Engineer: The binder covers the end of a helix and the neighbouring loops on a DUF3795 domain-containing protein from Clostridium. It is an antibody Fv, numbered sequentially along each chain.

Target: MGVAFKDVNFNELVNKLAPCCLEDEVCSTCTKEKCLIGYGKECIKGCLKNKVTYVENGYGNIPITDTKLYDKDYVITAIADILKRCKSCQENHYDNCIINVLRNCYEISLFGEGQEYQGSTFMYLNGLKSINEEMADKIFAKYSEK

Starting design: VH: QVQLQQSGAELVKPGASVKLSCKASGYTSTSDKTYWVKQRPGQGLEWIGEILPYTGDTNFNEKFKSKATLTVDKSSSTAYMQLSSLTSEDSAVYYCTRRAAMEYWGQGTLVTVSA VL: DIQMTQSPASLSVSVGETVTITCRASENIGNDLAWYQQKQGKSPQLLVYAANLLEDGVPSRFSGSGSGTQYSLKINSLQSEDFGSYYCQHYSTSTTTFGGGTKLEIK

Backbone model:
Amino acid sequence: MGVAFKDVNFNELVNKLAPCCLEDEVCSTCTKEKCLIGYGKECIKGCLKNKVTYVENGYGNIPITDTKLYDKDYVITAIADILKRCKSCQENHYDNCIINVLRNCYEISLFGEGQEYQGSTFMYLNGLKSINEEMADKIFAKYSEK
Amino acid sequence: QVQLQQSGAELVKPGASVKLSCKASGYTSTSDKTYWVKQRPGQGLEWIGEILPYTGDTNFNEKFKSKATLTVDKSSSTAYMQLSSLTSEDSAVYYCTRRAAMEYWGQGTLVTVSA
Amino acid sequence: DIQMTQSPASLSVSVGETVTITCRASENIGNDLAWYQQKQGKSPQLLVYAANLLEDGVPSRFSGSGSGTQYSLKINSLQSEDFGSYYCQHYSTSTTTFGGGTKLEIK
């Protein structure tokens, strides 16, 4: 996929993000810059059009005021997919990396705030259990699927 | 929404130089390269070169290395291309664009080189 | 230097027909290929990026396909507003190259 980072599969990022979109049936006047999923789409498009995996001020521009109710199963699937990718990653996906920007968007949609990830799926899921055990269990179940 | 506004048409004599401008408005990123593209009347598109606003770094099509000079003014979000030693072969429309898959295009600047 | 060979150079077709324009790269460019439409007197507009991703606002009758060195732009149910010139572009390396263009004439 992109030349800058060998372990970022943009096709899979899009495939998991797109189902999360609520579409015109809910968002008849969609304001993408104020939508967690819409912002994620624009970040991916920018990365693809520039062949980079870094989003300038990616965290700073996340529309944290988006309170829409997204389909939890699709978002859980998207987070689990990101965790699977990070398992095989050789680089530190810190700050404004597209992977971390997207994961933060998903976390805000599920938990109302971003979550810490420092390279260990075990530690990440354990931290999530202290916030919402049911959701953490669902993410782990999806992450453990073949 | 990003818009690229280019400077107006130029009528110049052979041997002269011309400096074209491309001002970006709306949300823009210093990490997004500005590209310049040439199109002669009735002809295809030809890449001239690129400049990264953040560093000022440039890269050129070999054909244009001695013809074009690219600069940027970050404070005004304006990119510049200077064309030197103009000949009739330089008569064309010149576009500025942003990103590698050129999502944003200026309206073009017509340069006519005429004795 | 990666060269892009685009064909056909021109094509005359009727409204409602299906059109395919092809582009061949001299080296593997992966998914780093874009397609542009240019109507007479206007700036080019991005249609497809990353070989097969449709730019926002572009009608679904347009589609891109291909990988490696062979790429196609397909236009289903051609409309009168689709006439103009079409260009492919690779952005796989630090240099970029456009195909020679395809002039699509309706009639």

What does that surface offer?

Analyst: Target Leu48, Lys49 and Asn50 end the helix, with Lys45 a turn earlier and Lys51 and Glu56 in the following loop. The structures and outcomes here come from computational prediction, and none is measured. I label binder residues heavy or light; all others are the target's.

Engineer: What does heavy D32E do?

Analyst: It is expected to enhance affinity. Heavy Asp32, in CDR-H1, hydrogen-bonds to Asn50. Glutamate keeps that bond and also packs against Asn50, probably thanks to its extra methylene. This mutant becomes the baseline.

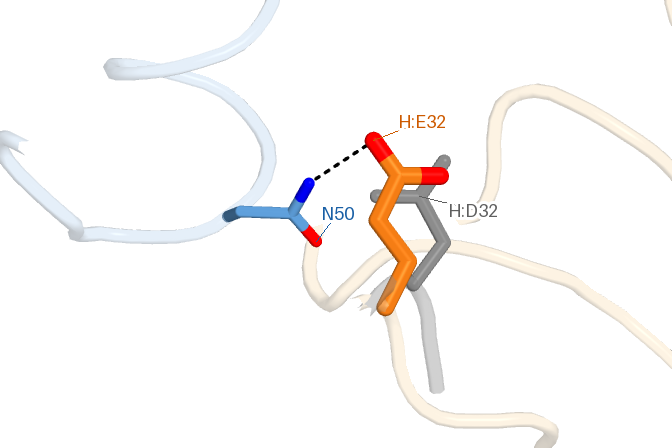
Heavy D32E beside target Asn50, with the old side chain gray, the new one orange and target residues blue. In every panel, a dashed line is a polar contact in that particular model; the text counts only contacts that most of the models share.

Engineer: And light Y49A?

Analyst: Predicted affinity falls sharply. Light Tyr49 is a framework residue lying against Leu48 and Lys49, and with alanine the complex has no reliable pose. The ring likely supplies nonpolar contact that a methyl group cannot replace.

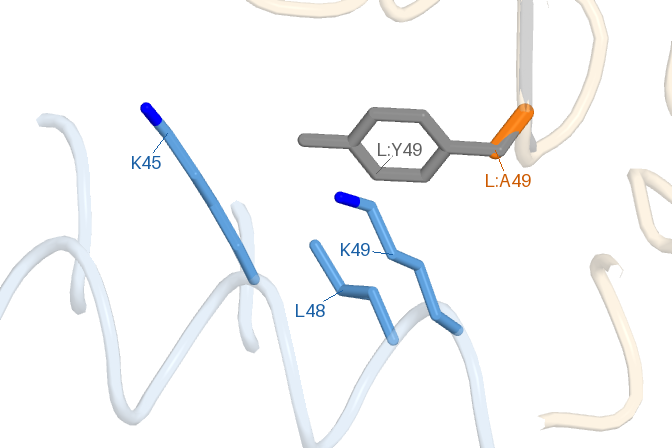
Light Y49A, overlaid on the baseline pose, near target Lys45, Leu48 and Lys49.

Engineer: How about heavy A101W with light D32S and light E55Y?

Analyst: Together they are expected to reduce affinity greatly. In the baseline, heavy Ala101 packs on Lys49 and bonds to it backbone to backbone, while light Asp32 and light Glu55 form salt bridges with Lys51 and Lys49 respectively. The mutant cannot be placed with confidence. Crowding or lost charge pairs could be responsible, but no mutation is isolated.

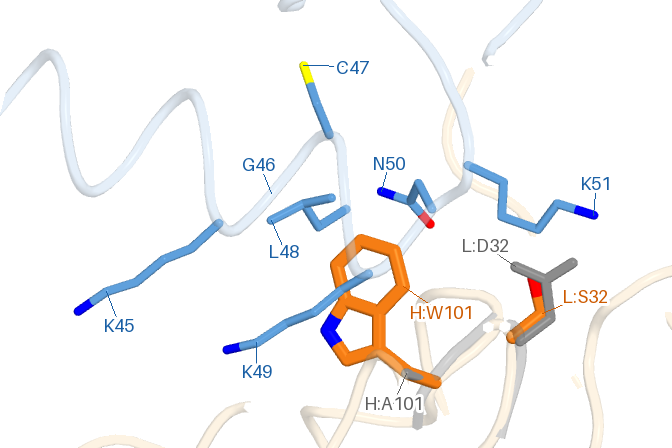
Heavy A101W and light D32S, overlaid on the baseline pose, along target Lys45 to Lys51.

Engineer: What about heavy S29R, light Y49W and light D56R?

Analyst: A large drop in affinity is expected, with no dependable binding geometry. The mutations replace heavy Ser29, which hydrogen-bonds to Glu56, the ring on Leu48 and Lys49, and light Asp56, which pairs with Lys32 and Lys45 despite lying near Glu42. Arginine facing those lysines may be repelled, though either other mutation could matter as much.

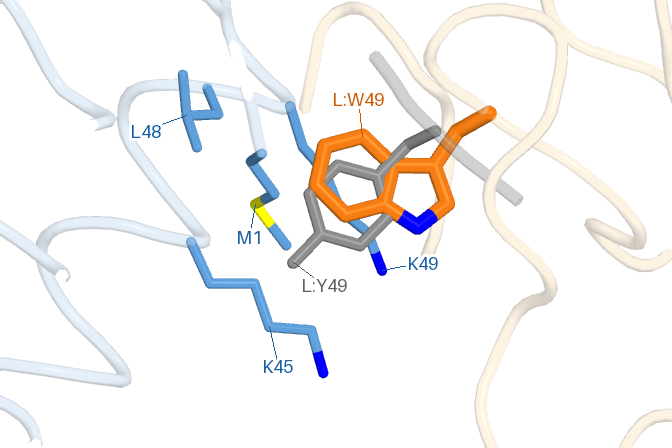
Light Y49W with target Met1, Lys45, Leu48 and Lys49.

Engineer: How does heavy R99N fare?

Analyst: It is expected to reduce affinity. Heavy Arg99, in CDR-H3, packs against Lys49 and Asn50, although its charge sits close to the lysine's. Asparagine removes that repulsion and hydrogen-bonds to Asn50, but touches Lys49 no longer. The long side chain's packing seems worth more than those gains.

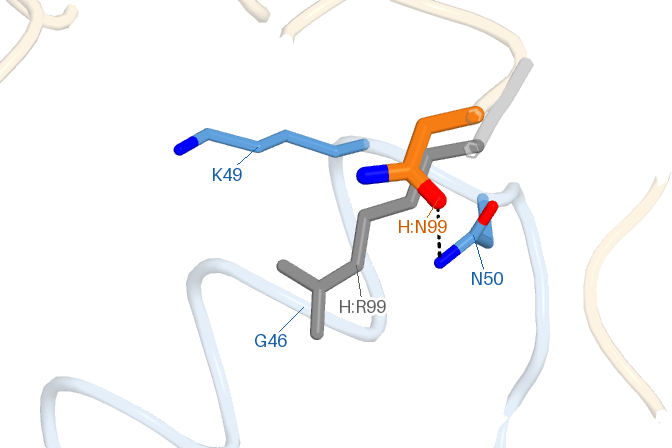
Heavy R99N with target Gly46, Lys49 and Asn50.

Engineer: What happens with light E55L?

Analyst: The expected affinity is much lower. Light Glu55, in CDR-L2, forms a salt bridge with Lys49, whereas leucine only grazes that residue. This suggests the lysine's tip needs a negative partner here.

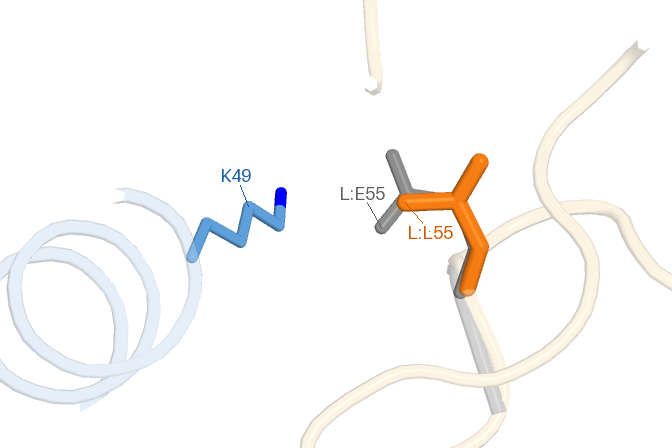
Light E55L beside target Lys49.

Engineer: And heavy R99G?

Analyst: This is expected to reduce affinity severely, and the pose becomes uncertain. Glycine gives up the side chain that rests on Lys49 and Asn50, and may also loosen the loop. As with asparagine, removing the positive charge apparently cannot repay the lost packing.

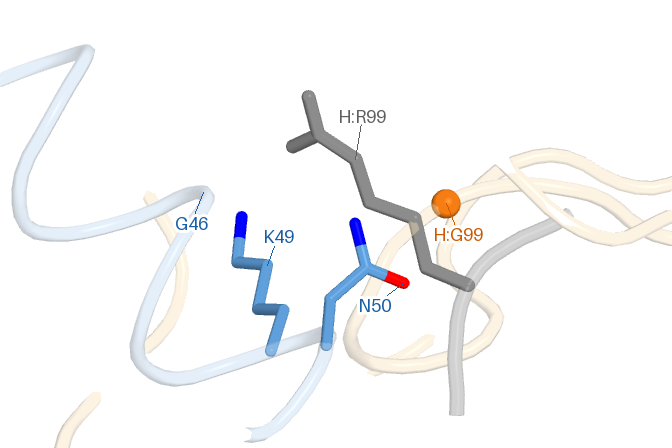
Heavy R99G, overlaid on the baseline pose, near target Gly46, Lys49 and Asn50.

Engineer: What does light S92E bring?

Analyst: Lower predicted affinity. Light Ser92, in CDR-L3, hydrogen-bonds to Lys51 through its backbone. Glutamate loses that bond and hardly reaches the lysine, so the added charge yields no salt bridge.

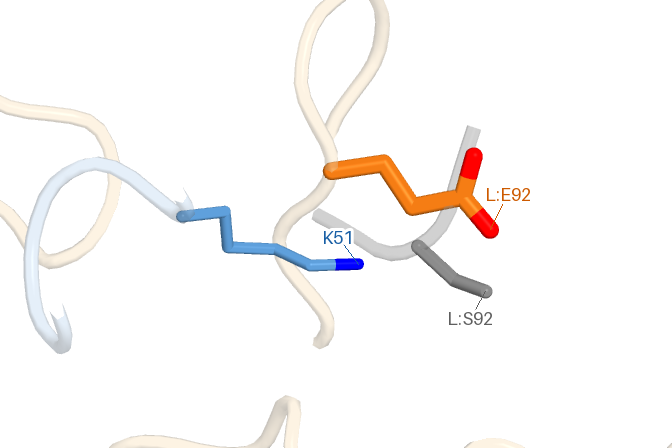
Light S92E beside target Lys51.

Engineer: How about light L53V?

Analyst: The mutation is expected to reduce affinity. Light Leu53, in CDR-L2, brushes Leu48, and the shorter valine makes no consistent target contact. So faint a contact explains the result only weakly.

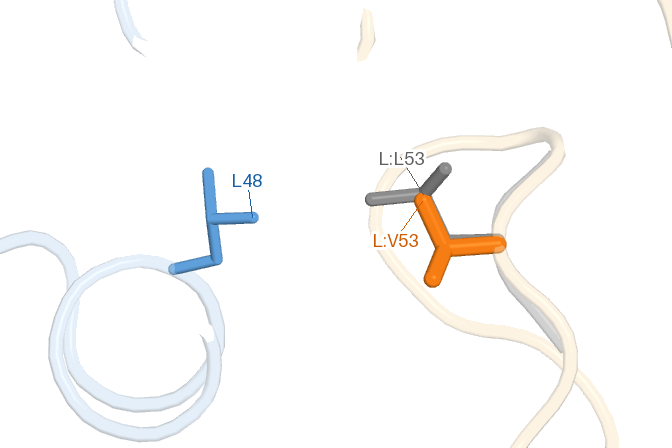
Light L53V near target Leu48.

Engineer: And light Y49D?

Analyst: Affinity is expected to drop steeply, with no trustworthy pose. Despite the nearby lysines, aspartate fails to replace the tyrosine's contact with Leu48 and Lys49. Taken with alanine, this points to a need for broad packing at this position.

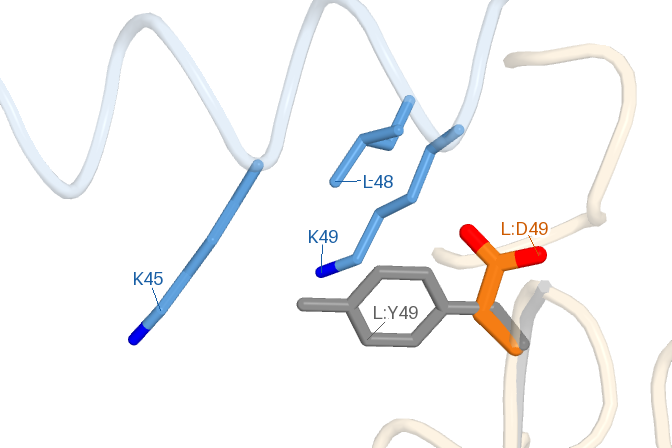
Light Y49D, overlaid on the baseline pose, near target Lys45, Leu48 and Lys49.

Engineer: What about heavy R99N with heavy A100G and light G30N?

Analyst: The combination is expected to reduce affinity. Heavy Asn99 again trades packing on Lys49 for a hydrogen bond to Asn50. Heavy Gly100 keeps the backbone bond to Lys49 and swaps packing on Asn50 for a backbone bond. Light position 30 has no stable contact either way. Elsewhere, heavy Ser31 and heavy Glu32 lose their bonds to Glu56 and Asn50, and light Tyr91 stops packing on Lys51. The new bonds seem not to cover the losses.

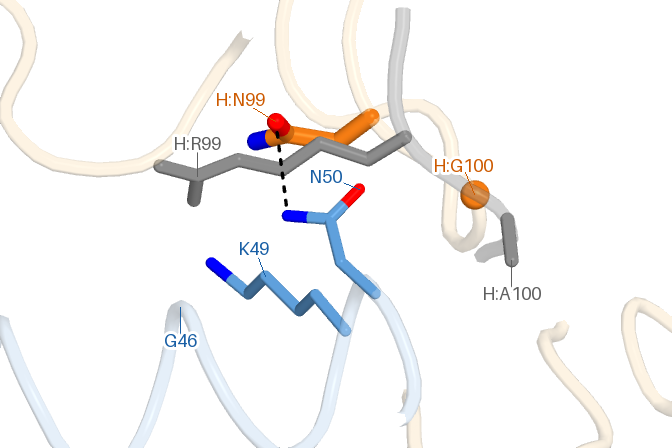
Heavy R99N and heavy A100G with target Gly46, Lys49 and Asn50.

Engineer: What does light D32W do?

Analyst: It is expected to enhance affinity. Light Asp32, in CDR-L1, packs and forms a salt bridge with Lys51. Tryptophan gives up the charge pair but spreads over Val3, Phe5, Leu48 and Lys51, and light Tyr91 gains a hydrogen bond to the Leu48 backbone. Covering that hydrophobic patch probably outweighs the salt bridge. This is now the baseline.

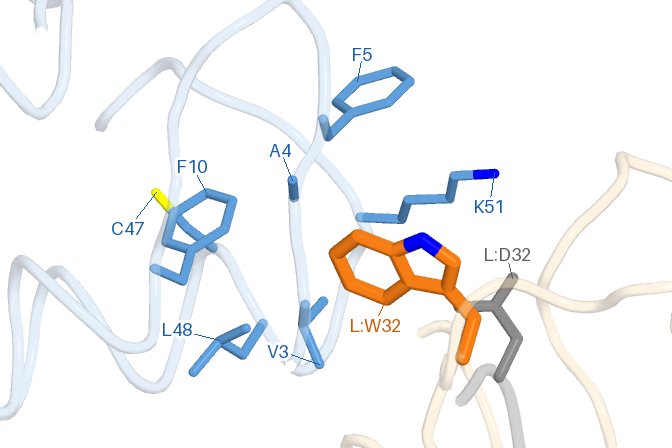
Light D32W among target Val3, Ala4, Phe5, Phe10, Cys47, Leu48 and Lys51.

Engineer: How about heavy S31I, light A50S and light E55D?

Analyst: Expected affinity is about unchanged. Heavy Ile31 exchanges the serine's bond to Glu56 for packing on target Tyr54, while heavy Thr30 gains bonds to Glu56. Light Ser50 skims Val3 and Leu48 as alanine does, and light Asp55 preserves the Lys49 salt bridge. Heavy Ala100 loses its backbone bond to Asn50, and light Tyr91 loses its Leu48 bond and Lys51 packing. Gains and losses may cancel, and the baseline stays.

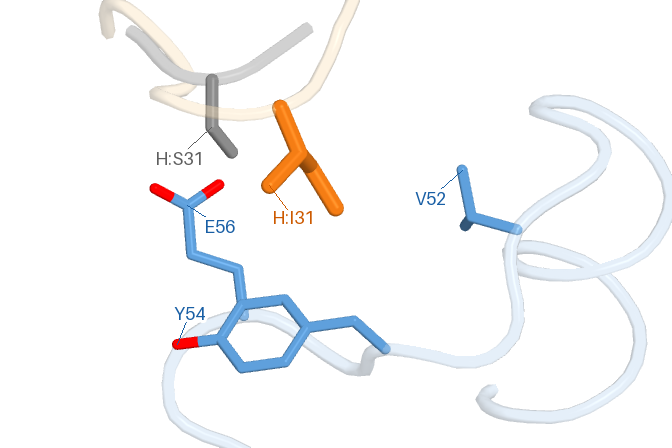
Heavy S31I with target Val52, Tyr54 and Glu56.

Engineer: And heavy Y54E, light L53V and light S92D?

Analyst: This mutant is expected to enhance affinity, and becomes the baseline. Heavy position 54, in CDR-H2, has no lasting contact before or after, and light Val53 here brushes Leu48 as leucine does. Light Asp92 replaces the backbone bond to Lys51 with a salt bridge. Light Thr93 gains packing on Phe5 and Lys51, while light Tyr91 loses its packing on Lys51.

Aspartate may suit this spot better than glutamate, but light Trp32 is now present too. Light L53V alone lowers predicted affinity in the earlier background, and no single mutation can take the credit.

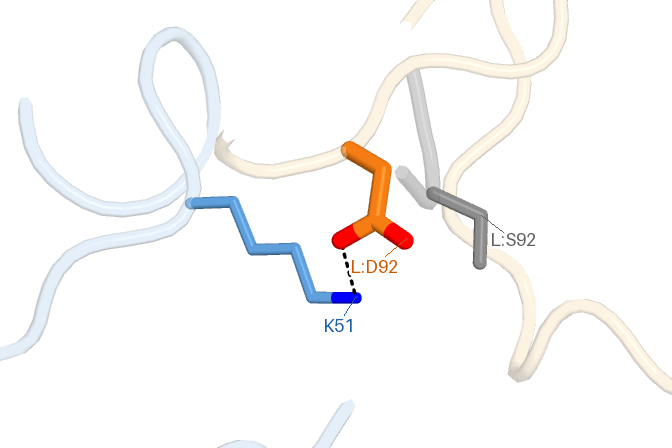
Light S92D beside target Lys51.

Engineer: What about heavy S31A?

Analyst: No real change in affinity is expected, so the baseline holds. Alanine loses the serine's hydrogen bond to Glu56 and only skims that residue and target Tyr54. The bond appears dispensable, perhaps because heavy Ser29 also serves Glu56.

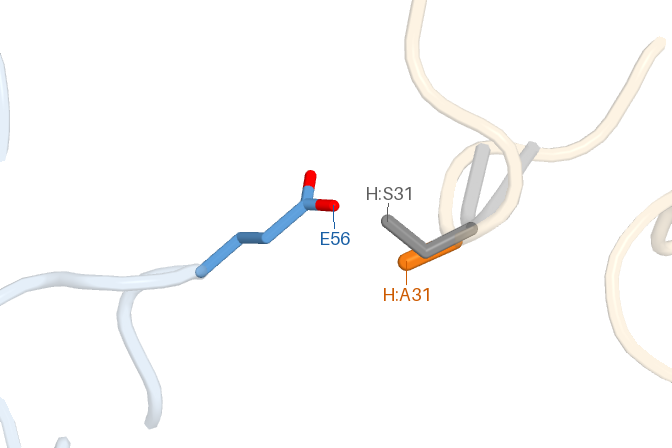
Heavy S31A near target Glu56.

Engineer: Which design comes out best overall?

Analyst: The one carrying heavy D32E and Y54E with light D32W, L53V and S92D. Its interface is confidently modelled, and its expected affinity is far above the starting design's.

Final design: VH: QVQLQQSGAELVKPGASVKLSCKASGYTSTSEKTYWVKQRPGQGLEWIGEILPETGDTNFNEKFKSKATLTVDKSSSTAYMQLSSLTSEDSAVYYCTRRAAMEYWGQGTLVTVSA VL: DIQMTQSPASLSVSVGETVTITCRASENIGNWLAWYQQKQGKSPQLLVYAANVLEDGVPSRFSGSGSGTQYSLKINSLQSEDFGSYYCQHYDTSTTTFGGGTKLEIK

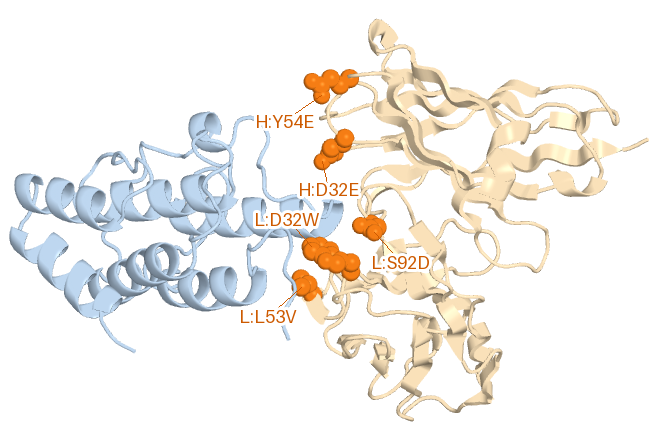
The whole final complex, with the target pale blue, the binder pale orange and side chains that differ from the start as orange spheres.

Engineer: So what does this target want from a binder?

Analyst: The predictions favor surrounding Lys49: tyrosine at light 49 and long arginine at heavy 99 for packing, an acid at light 55 for its charge, and backbone bonds from heavy 100 and 101. Heavy Glu103 also pairs with it, though that position is never varied.

They also favor glutamate at heavy 32 against Asn50, and tryptophan at light 32 over Val3, Phe5, Phe10 and Leu48. Less certainly, aspartates at light 92 and 56 suit Lys51 and Lys45. Heavy 31 appears tolerant.

They disfavor small residues at light 49 or heavy 99, and losing the charge at light 55. An acid placed near a lysine is no sure gain, especially where it displaces packing or a backbone bond.